The target is an endo/exonuclease/phosphatase domain-containing protein from Heligmosomoides polygyrus, with this sequence: MRGLPRAERPRPKKLVRMGTLNVGTMTGRSREVADLMKRRRIEVLCLQETRWKGAKAKEIGEGVKLFYNGVDTKRNGVGIAVAESLKDSVTAVQRISDRIMSLRLDTKEGYWTVMSVYAP

The starting design is a 67-residue minibinder: MAEVYESEDGNLKARVFKEDDRWMALIDISVPPDYKVNFLAVAGDGDNVRIGVSITPKSEEEEEEEQ

In silico complex, binder last:
Amino acid sequence: MRGLPRAERPRPKKLVRMGTLNVGTMTGRSREVADLMKRRRIEVLCLQETRWKGAKAKEIGEGVKLFYNGVDTKRNGVGIAVAESLKDSVTAVQRISDRIMSLRLDTKEGYWTVMSVYAP
Amino acid sequence: MAEVYESEDGNLKARVFKEDDRWMALIDISVPPDYKVNFLAVAGDGDNVRIGVSITPKSEEEEEEEQ
């Protein structure tokens, strides 16, 4: 049986590149992380051991935005860095602890949640 | 030096390697257009990296919103 004109041609798969890195500290390394994301074409980078205090977001270079959460400067701390193409897609941030945080991204391809966990 | 892990359907590929004496993982996710990513969780402890991903078919309503 022939139906109505088809509107659902197969679309190509969307490739998403993510990374995870125990950075050891973000102090003095913001540009290094941003450059790494550009060099490796990483869209979302989950970071552990940021050792930055606060519940903040910061531009770190190359259009990359880092969302982070931490209690002090000596241990733990997590972050999620988002490439320029995706930073306006972030619609929610949950900062659960200095070892767990998540972002919600609302993109044309749908909604998804990215979680960064430091579980020593 | 790099280790590569690939799911049976080829939609998840993970590479683990050293970058400037630090271990990192890169995760390439190929999301079919009729599927969505429900969550991605990455956990690391310095020795191990664990990746959790949930990818499910979109509902009929979700697919129509993309057209």

The site centres on two target strands. Binder strand 3 pairs through backbone hydrogen bonds with target K14 to T20, and binder strand 4 with target T113 to A119. Nearby, a target helix presents E32, L36, R39 and R40. All structures and outcomes here come from computer modelling and have not been verified by experiment.

## Mutant 1

What does P33Q do to a binder loop whose proline rests against target R11?

Result: The ranking is about the same, and the starting design is kept. The glutamine finds no lasting partner, and binder E66 loses its salt bridge to target R11, suggesting that neither contact with this arginine matters much.

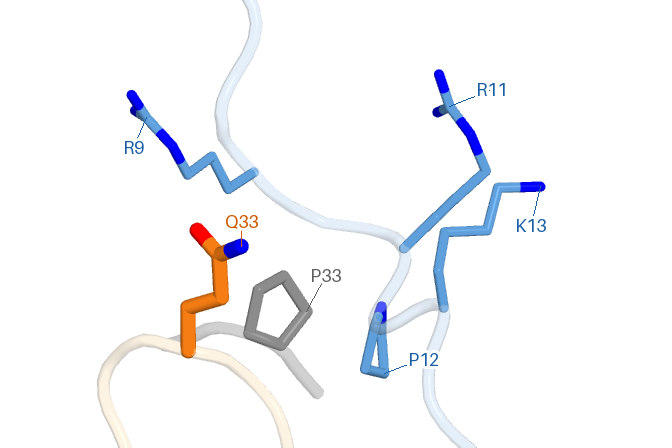
P33Q near target R9, R11, P12 and K13, with the old side chain gray, the new one orange and target residues blue. Dashes in these pictures mark polar contacts in a single prediction; the discussion ignores those that don't recur across predictions.

## Mutant 2

Binder D28 lies against target L15 and forms a salt bridge with target R17. What is the effect of D28F?

Result: The predicted effect is neutral, so D28 stays. The ring lies against target R17, and contacts appear between binder R22 and target V23 and between binder L26 and target R40. The added packing may offset the lost salt bridge.

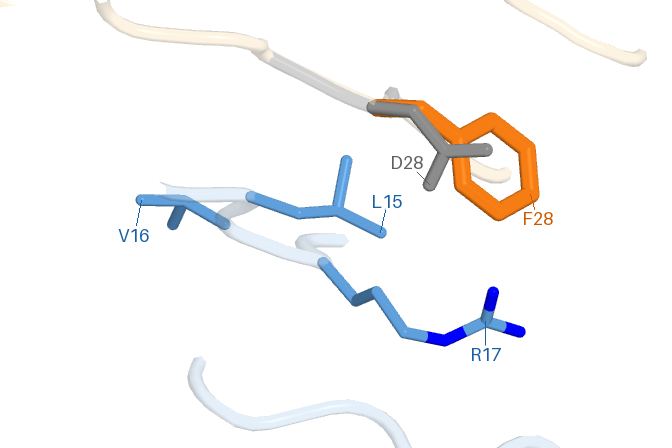
D28F beside target L15, V16 and R17.

## Mutant 3

How does I29V+E66D fare, given that binder I29 pairs with the backbone of target V16 and binder E66 forms a salt bridge with target R11?

Result: It ranks about level and is not carried forward. The valine keeps the backbone bond and meets target W112, while the shorter aspartate has no regular partner. Valine, branched near the backbone like isoleucine, probably suits the strand equally well.

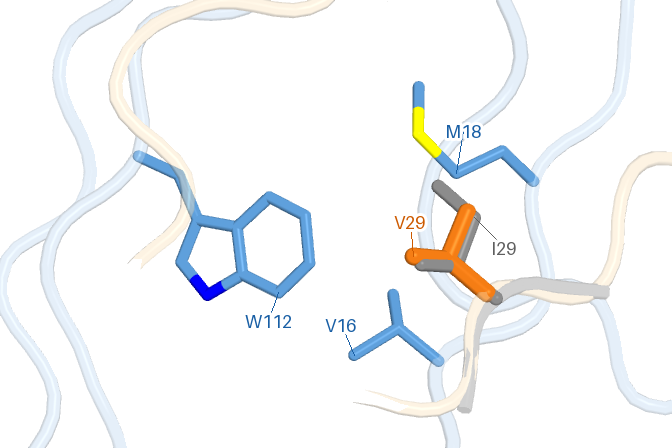
I29V with target V16, M18 and W112.

## Mutant 4

Binder L26 sits against target I42, while binder F39 only grazes target T113. What happens with L26F+F39L?

Result: The mutant is inferior by the score and is dropped. It cannot be placed reliably on the target, so contacts offer no explanation, and this pair alone cannot show which change is responsible.

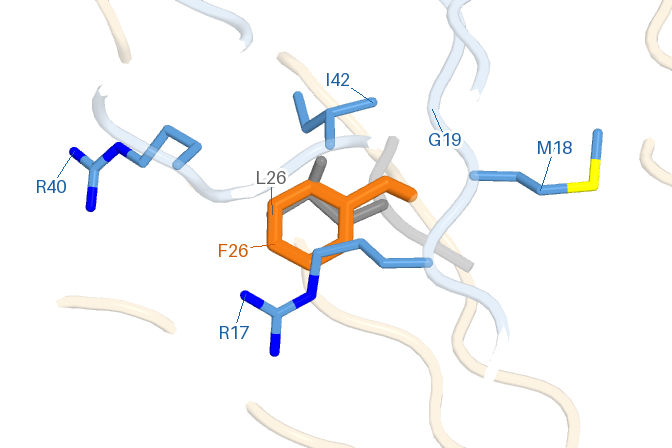
L26F among target R17, M18, G19, R40 and I42.

## Mutant 5

Binder E19, in strand 2, touches target L36 and forms salt bridges with target R39 and R40. Does shortening it through E19D matter?

Result: The ranking hardly moves, and E19 is retained. Aspartate keeps both salt bridges but leaves target L36. Elsewhere, binder F39 settles against target T113 and binder E66 parts from target R11. Charge seems to matter more than length here.

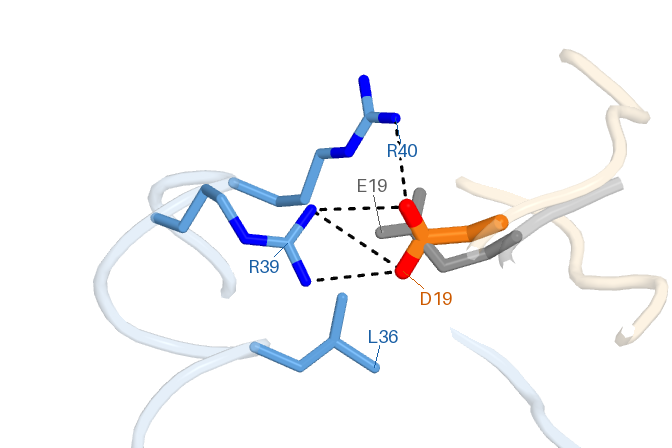
E19D facing target L36, R39 and R40.

## Mutant 6

Binder R15, in strand 2, is close to the like charge of target R17, and binder P33 touches target R11. What does R15Y+P33L bring?

Result: The pair is expected to enhance affinity and becomes the best design so far. The tyrosine makes no lasting target contact, while the leucine lies against target P12 and K13 and forms a backbone hydrogen bond with P12. Binder S30 loses its packing with target K13, and binder E66 its salt bridge to target R11.

Unlike proline, leucine has a backbone NH to donate, which may extend the strand pairing. Removing the arginine may also ease repulsion, so neither change can take sole credit.

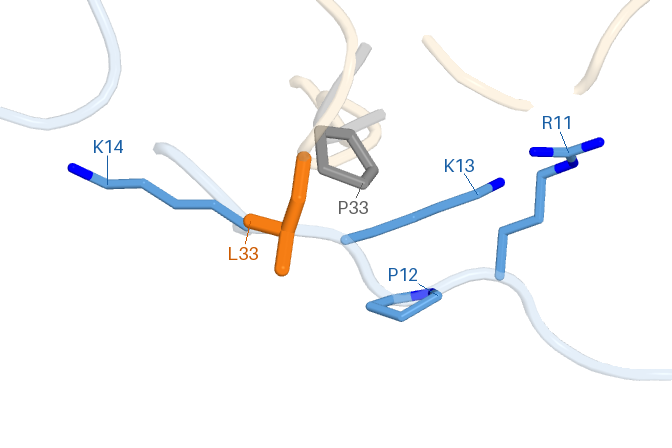
P33L alongside target R11, P12, K13 and K14.

## Mutant 7

What follows from L26H+Y35M, where binder L26 contacts target I42 and binder Y35, in strand 4, brushes target E109?

Result: It ranks far lower than the best design so far and is discarded. No dependable bound arrangement emerges. A polar ring may fit poorly against hydrophobic target I42, though the methionine could share the blame.

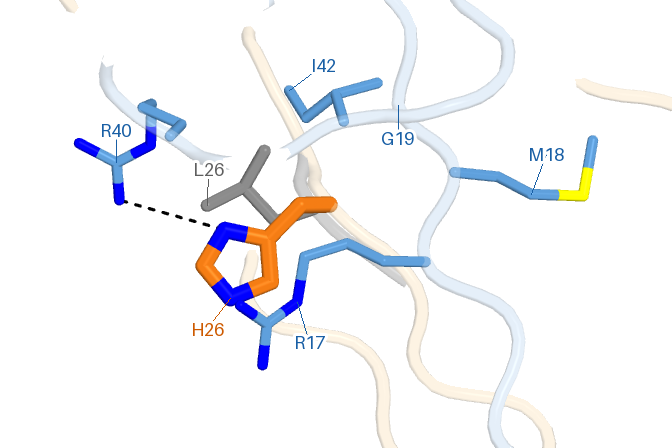
L26H with target R17, M18, G19, R40 and I42.

## Mutant 8

Binder loop residue N11 hydrogen bonds to target K13, and binder D28 touches target L15 while pairing its charge with target R17. How does N11D+D28I compare?

Result: The predicted effect is negative, and neither change is kept. The new aspartate forms a salt bridge with target K13, while the isoleucine rests on target R17 without balancing its charge. Binder I27 shifts its packing from target G19 to M18. The lost salt bridge may contribute, but D28F gives it up at no cost, so the cause is unclear.

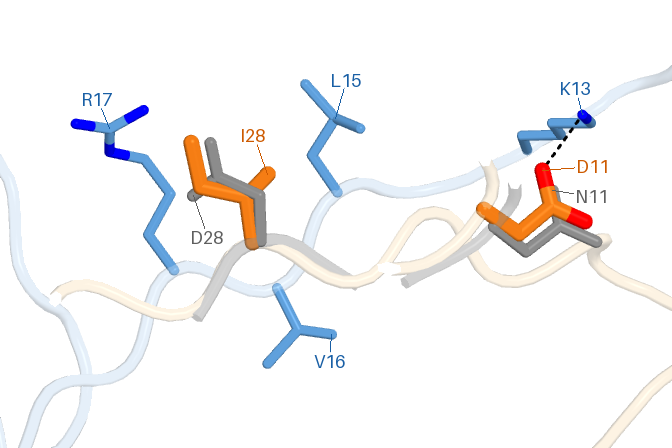
D28I and N11D near target K13, L15, V16 and R17.

## Mutant 9

Binder A41 leans on target M115, and binder K58, in a loop, hydrogen bonds to the backbone of target E109. What comes of A41S+K58R?

Result: There is no clear difference, and the pair is left behind. Arginine preserves the hydrogen bond, serine only skims target T113 and M115, and binder I27 gains contact with target M18. The alanine's packing appears dispensable.

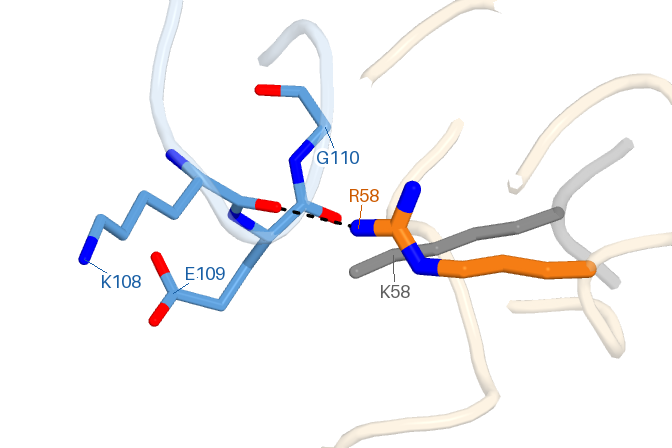
K58R next to target K108, E109 and G110.

## Mutant 10

In the best design so far, binder F39 rests on target T113. What happens when F39S removes the ring?

Result: The two designs rank about equally, and F39 stays. Serine has no persistent contact, binder L33 loses its packing with target K13, and binder L40 loses its backbone bond to target M115. In this arrangement the ring seems to add little.

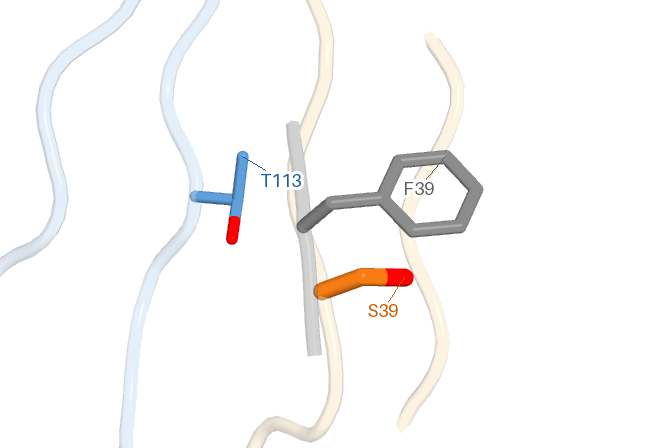
F39S opposite target T113.

## Mutant 11

Binder I27 pairs with the backbone of target M18 and covers target G19, while binder L33 bonds to target P12 and touches both it and target K13. Where does I27K+L33G rank?

Result: It is far inferior by the score and is rejected. The model finds no trustworthy placement. Lysine may put a charge into a hydrophobic seam, and glycine may loosen the loop while giving up its packing, but these effects cannot be separated.

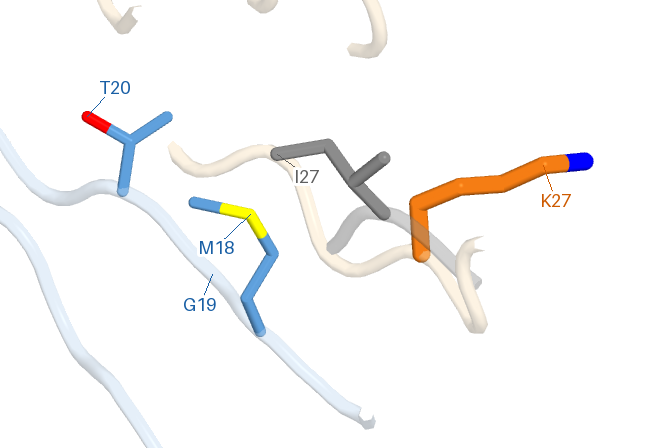
I27K by target M18, G19 and T20.

## Mutant 12

What does F39L do alone, replacing the binder ring that lies on target T113?

Result: Predicted affinity is essentially unchanged, and the change is not adopted. Leucine makes only glancing contact with target T113. This agrees with F39S and points to L26F as the likelier problem in mutant 4.

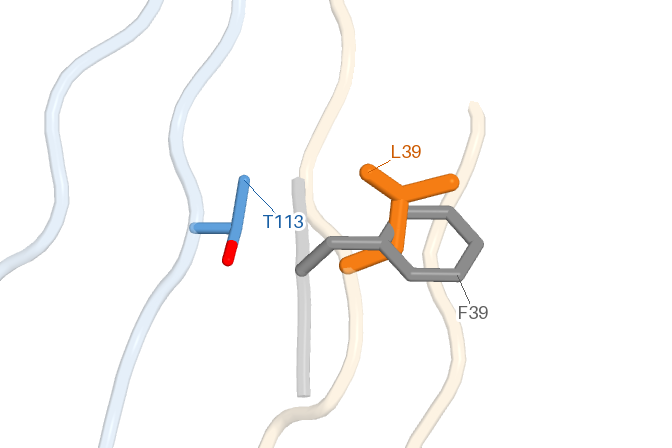
F39L beside target T113.

## Mutant 13

Binder S30 lightly touches target K13, K14 and L15, and binder G44 makes backbone bonds with target V117 and A119. What is predicted for S30T+G44N?

Result: The effect is about neutral, so the best design so far stands. Threonine meets target K13, and asparagine reaches target Q48, keeping the bond to target V117 but not A119. Binder I29 gains contact with target W112, while binder N11 loses its bond to target K13. Gains and losses may cancel.

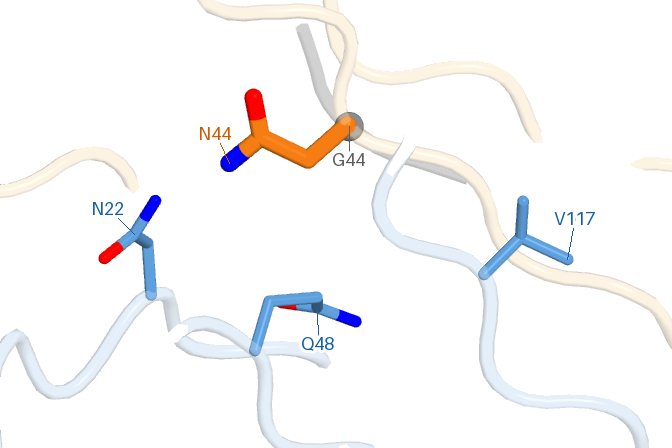
G44N with target N22, Q48 and V117.

## Mutant 14

Binder R22, in strand 3, touches target V23 and forms a salt bridge with target E32, but is also near positive target R29. How does R22M alter the balance?

Result: It ranks neither clearly higher nor lower, and R22 remains. Methionine lies against target L21 and V23, and binder L33 slips off target K13. Losing an attraction and a repulsion together plausibly leaves little net effect.

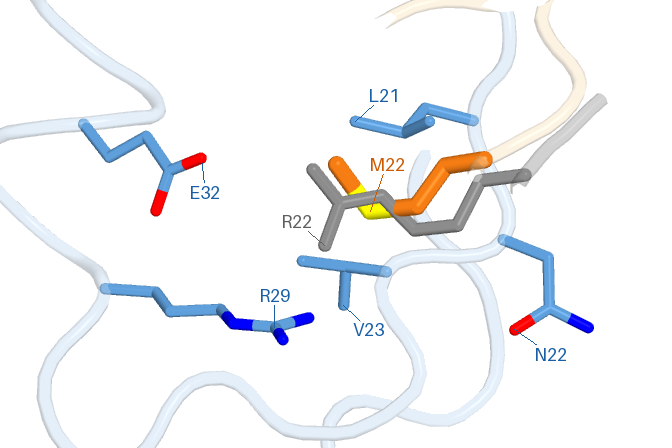
R22M among target L21, N22, V23, R29 and E32.

## Mutant 15

What does L26F do by itself, enlarging the binder side chain that meets target I42?

Result: It is expected to reduce affinity and is set aside. Again the binder has no reliable placement, so this change could account for mutant 4. Every mutant with a ring here ranks lower, suggesting that the space suits leucine's shape better than a rigid aromatic group.

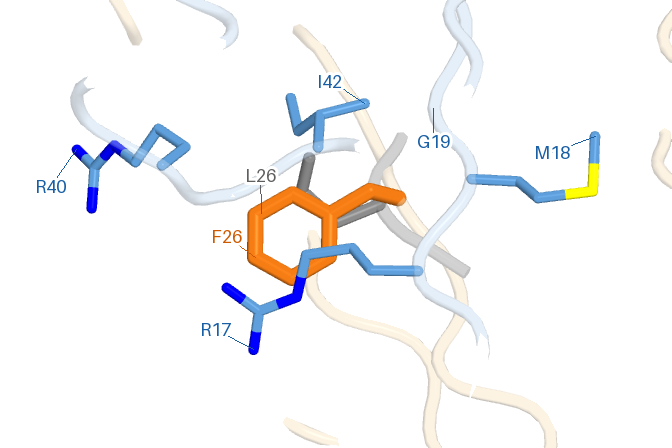
L26F near target R17, M18, G19, R40 and I42.

## Mutant 16

Binder I29 pairs with the backbone of target V16, and binder D45, in strand 4, lies against target P120. What is the outcome of I29L+D45K?

Result: The mutant ranks lower and is not kept. Both contacts survive, but packing is lost between binder I27 and target G19 and between binder L33 and target K13. Leucine may support the strand less well than isoleucine or valine, or the charge reversal may be unfavorable. The contacts do not settle which.

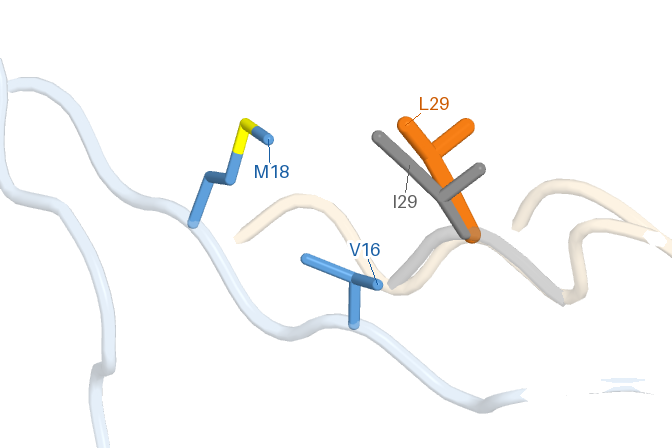
I29L next to target V16 and M18.

## Mutant 17

The methyl group of binder A41, in strand 4, touches target M115. What happens when A41G removes it?

Result: The predicted effect is large and positive, and the change is kept. The glycine forms backbone bonds with target M115 and V117, and its backbone also hydrogen bonds to target Q48. Binder R22 and D34 gain bonds to the backbones of target N22 and E109, respectively, and binder I27 moves from target G19 to M18. Binder P32 and L33 lose their packing with target K13.

Strand 4 now pairs one residue out of step with the starting design: binder F39, G41 and A43 take the backbone partners once held by binder L40, V42 and G44. Because side chains alternate faces along a strand, this turns binder F39 toward target M18, G19, C46 and V114. Glycine's flexibility and lack of a side chain probably permit this shift, which serine does not produce, and burial of the ring may supply much of the gain.

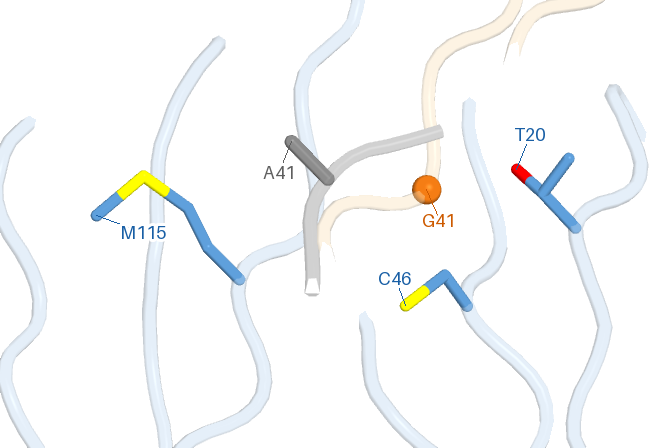
A41G with target T20, C46 and M115, the old binder laid onto the new pose.

## What the target wants

The best design overall carries R15Y+P33L+A41G, ranks far higher than the start and has a confidently predicted interface. Its sequence is: MAEVYESEDGNLKAYVFKEDDRWMALIDISVPLDYKVNFLGVAGDGDNVRIGVSITPKSEEEEEEEQ

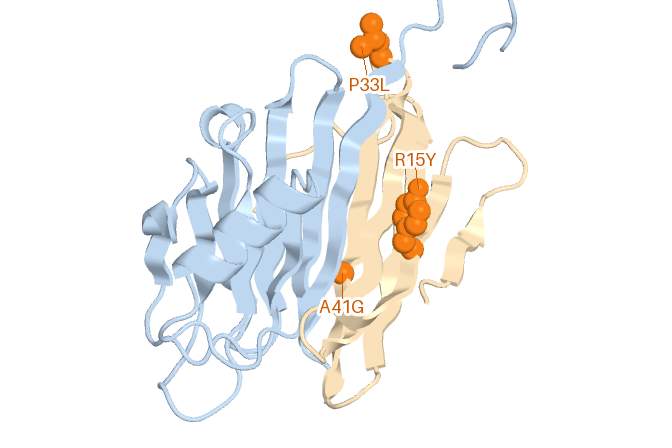
The whole final complex, with the target pale blue, the binder pale orange and side chains that differ from the start as orange spheres.

The predictions favor a binder that pairs its backbone with both target strands, through binder A25, I27, I29 and V31 on one side and binder V37, F39, G41 and A43 on the other. Glycine at binder position 41 is the clearest single gain. It accompanies a hydrophobic cluster of binder I27, I29 and F39 around target M18, so the earlier tolerance for replacing F39 may no longer hold.

They also favor leucine at binder position 26, against target I42, and leucine at 33 together with an uncharged tyrosine at 15. Either acid at binder position 19 suits target R39 and R40, while binder positions 22 and 28 can trade a salt bridge for packing, with methionine and phenylalanine respectively.

The clearest thing to avoid is a ring at binder position 26. The predictions also disfavor I27K+L33G, N11D+D28I and I29L+D45K, although each of those warnings applies to the pair rather than to either change alone.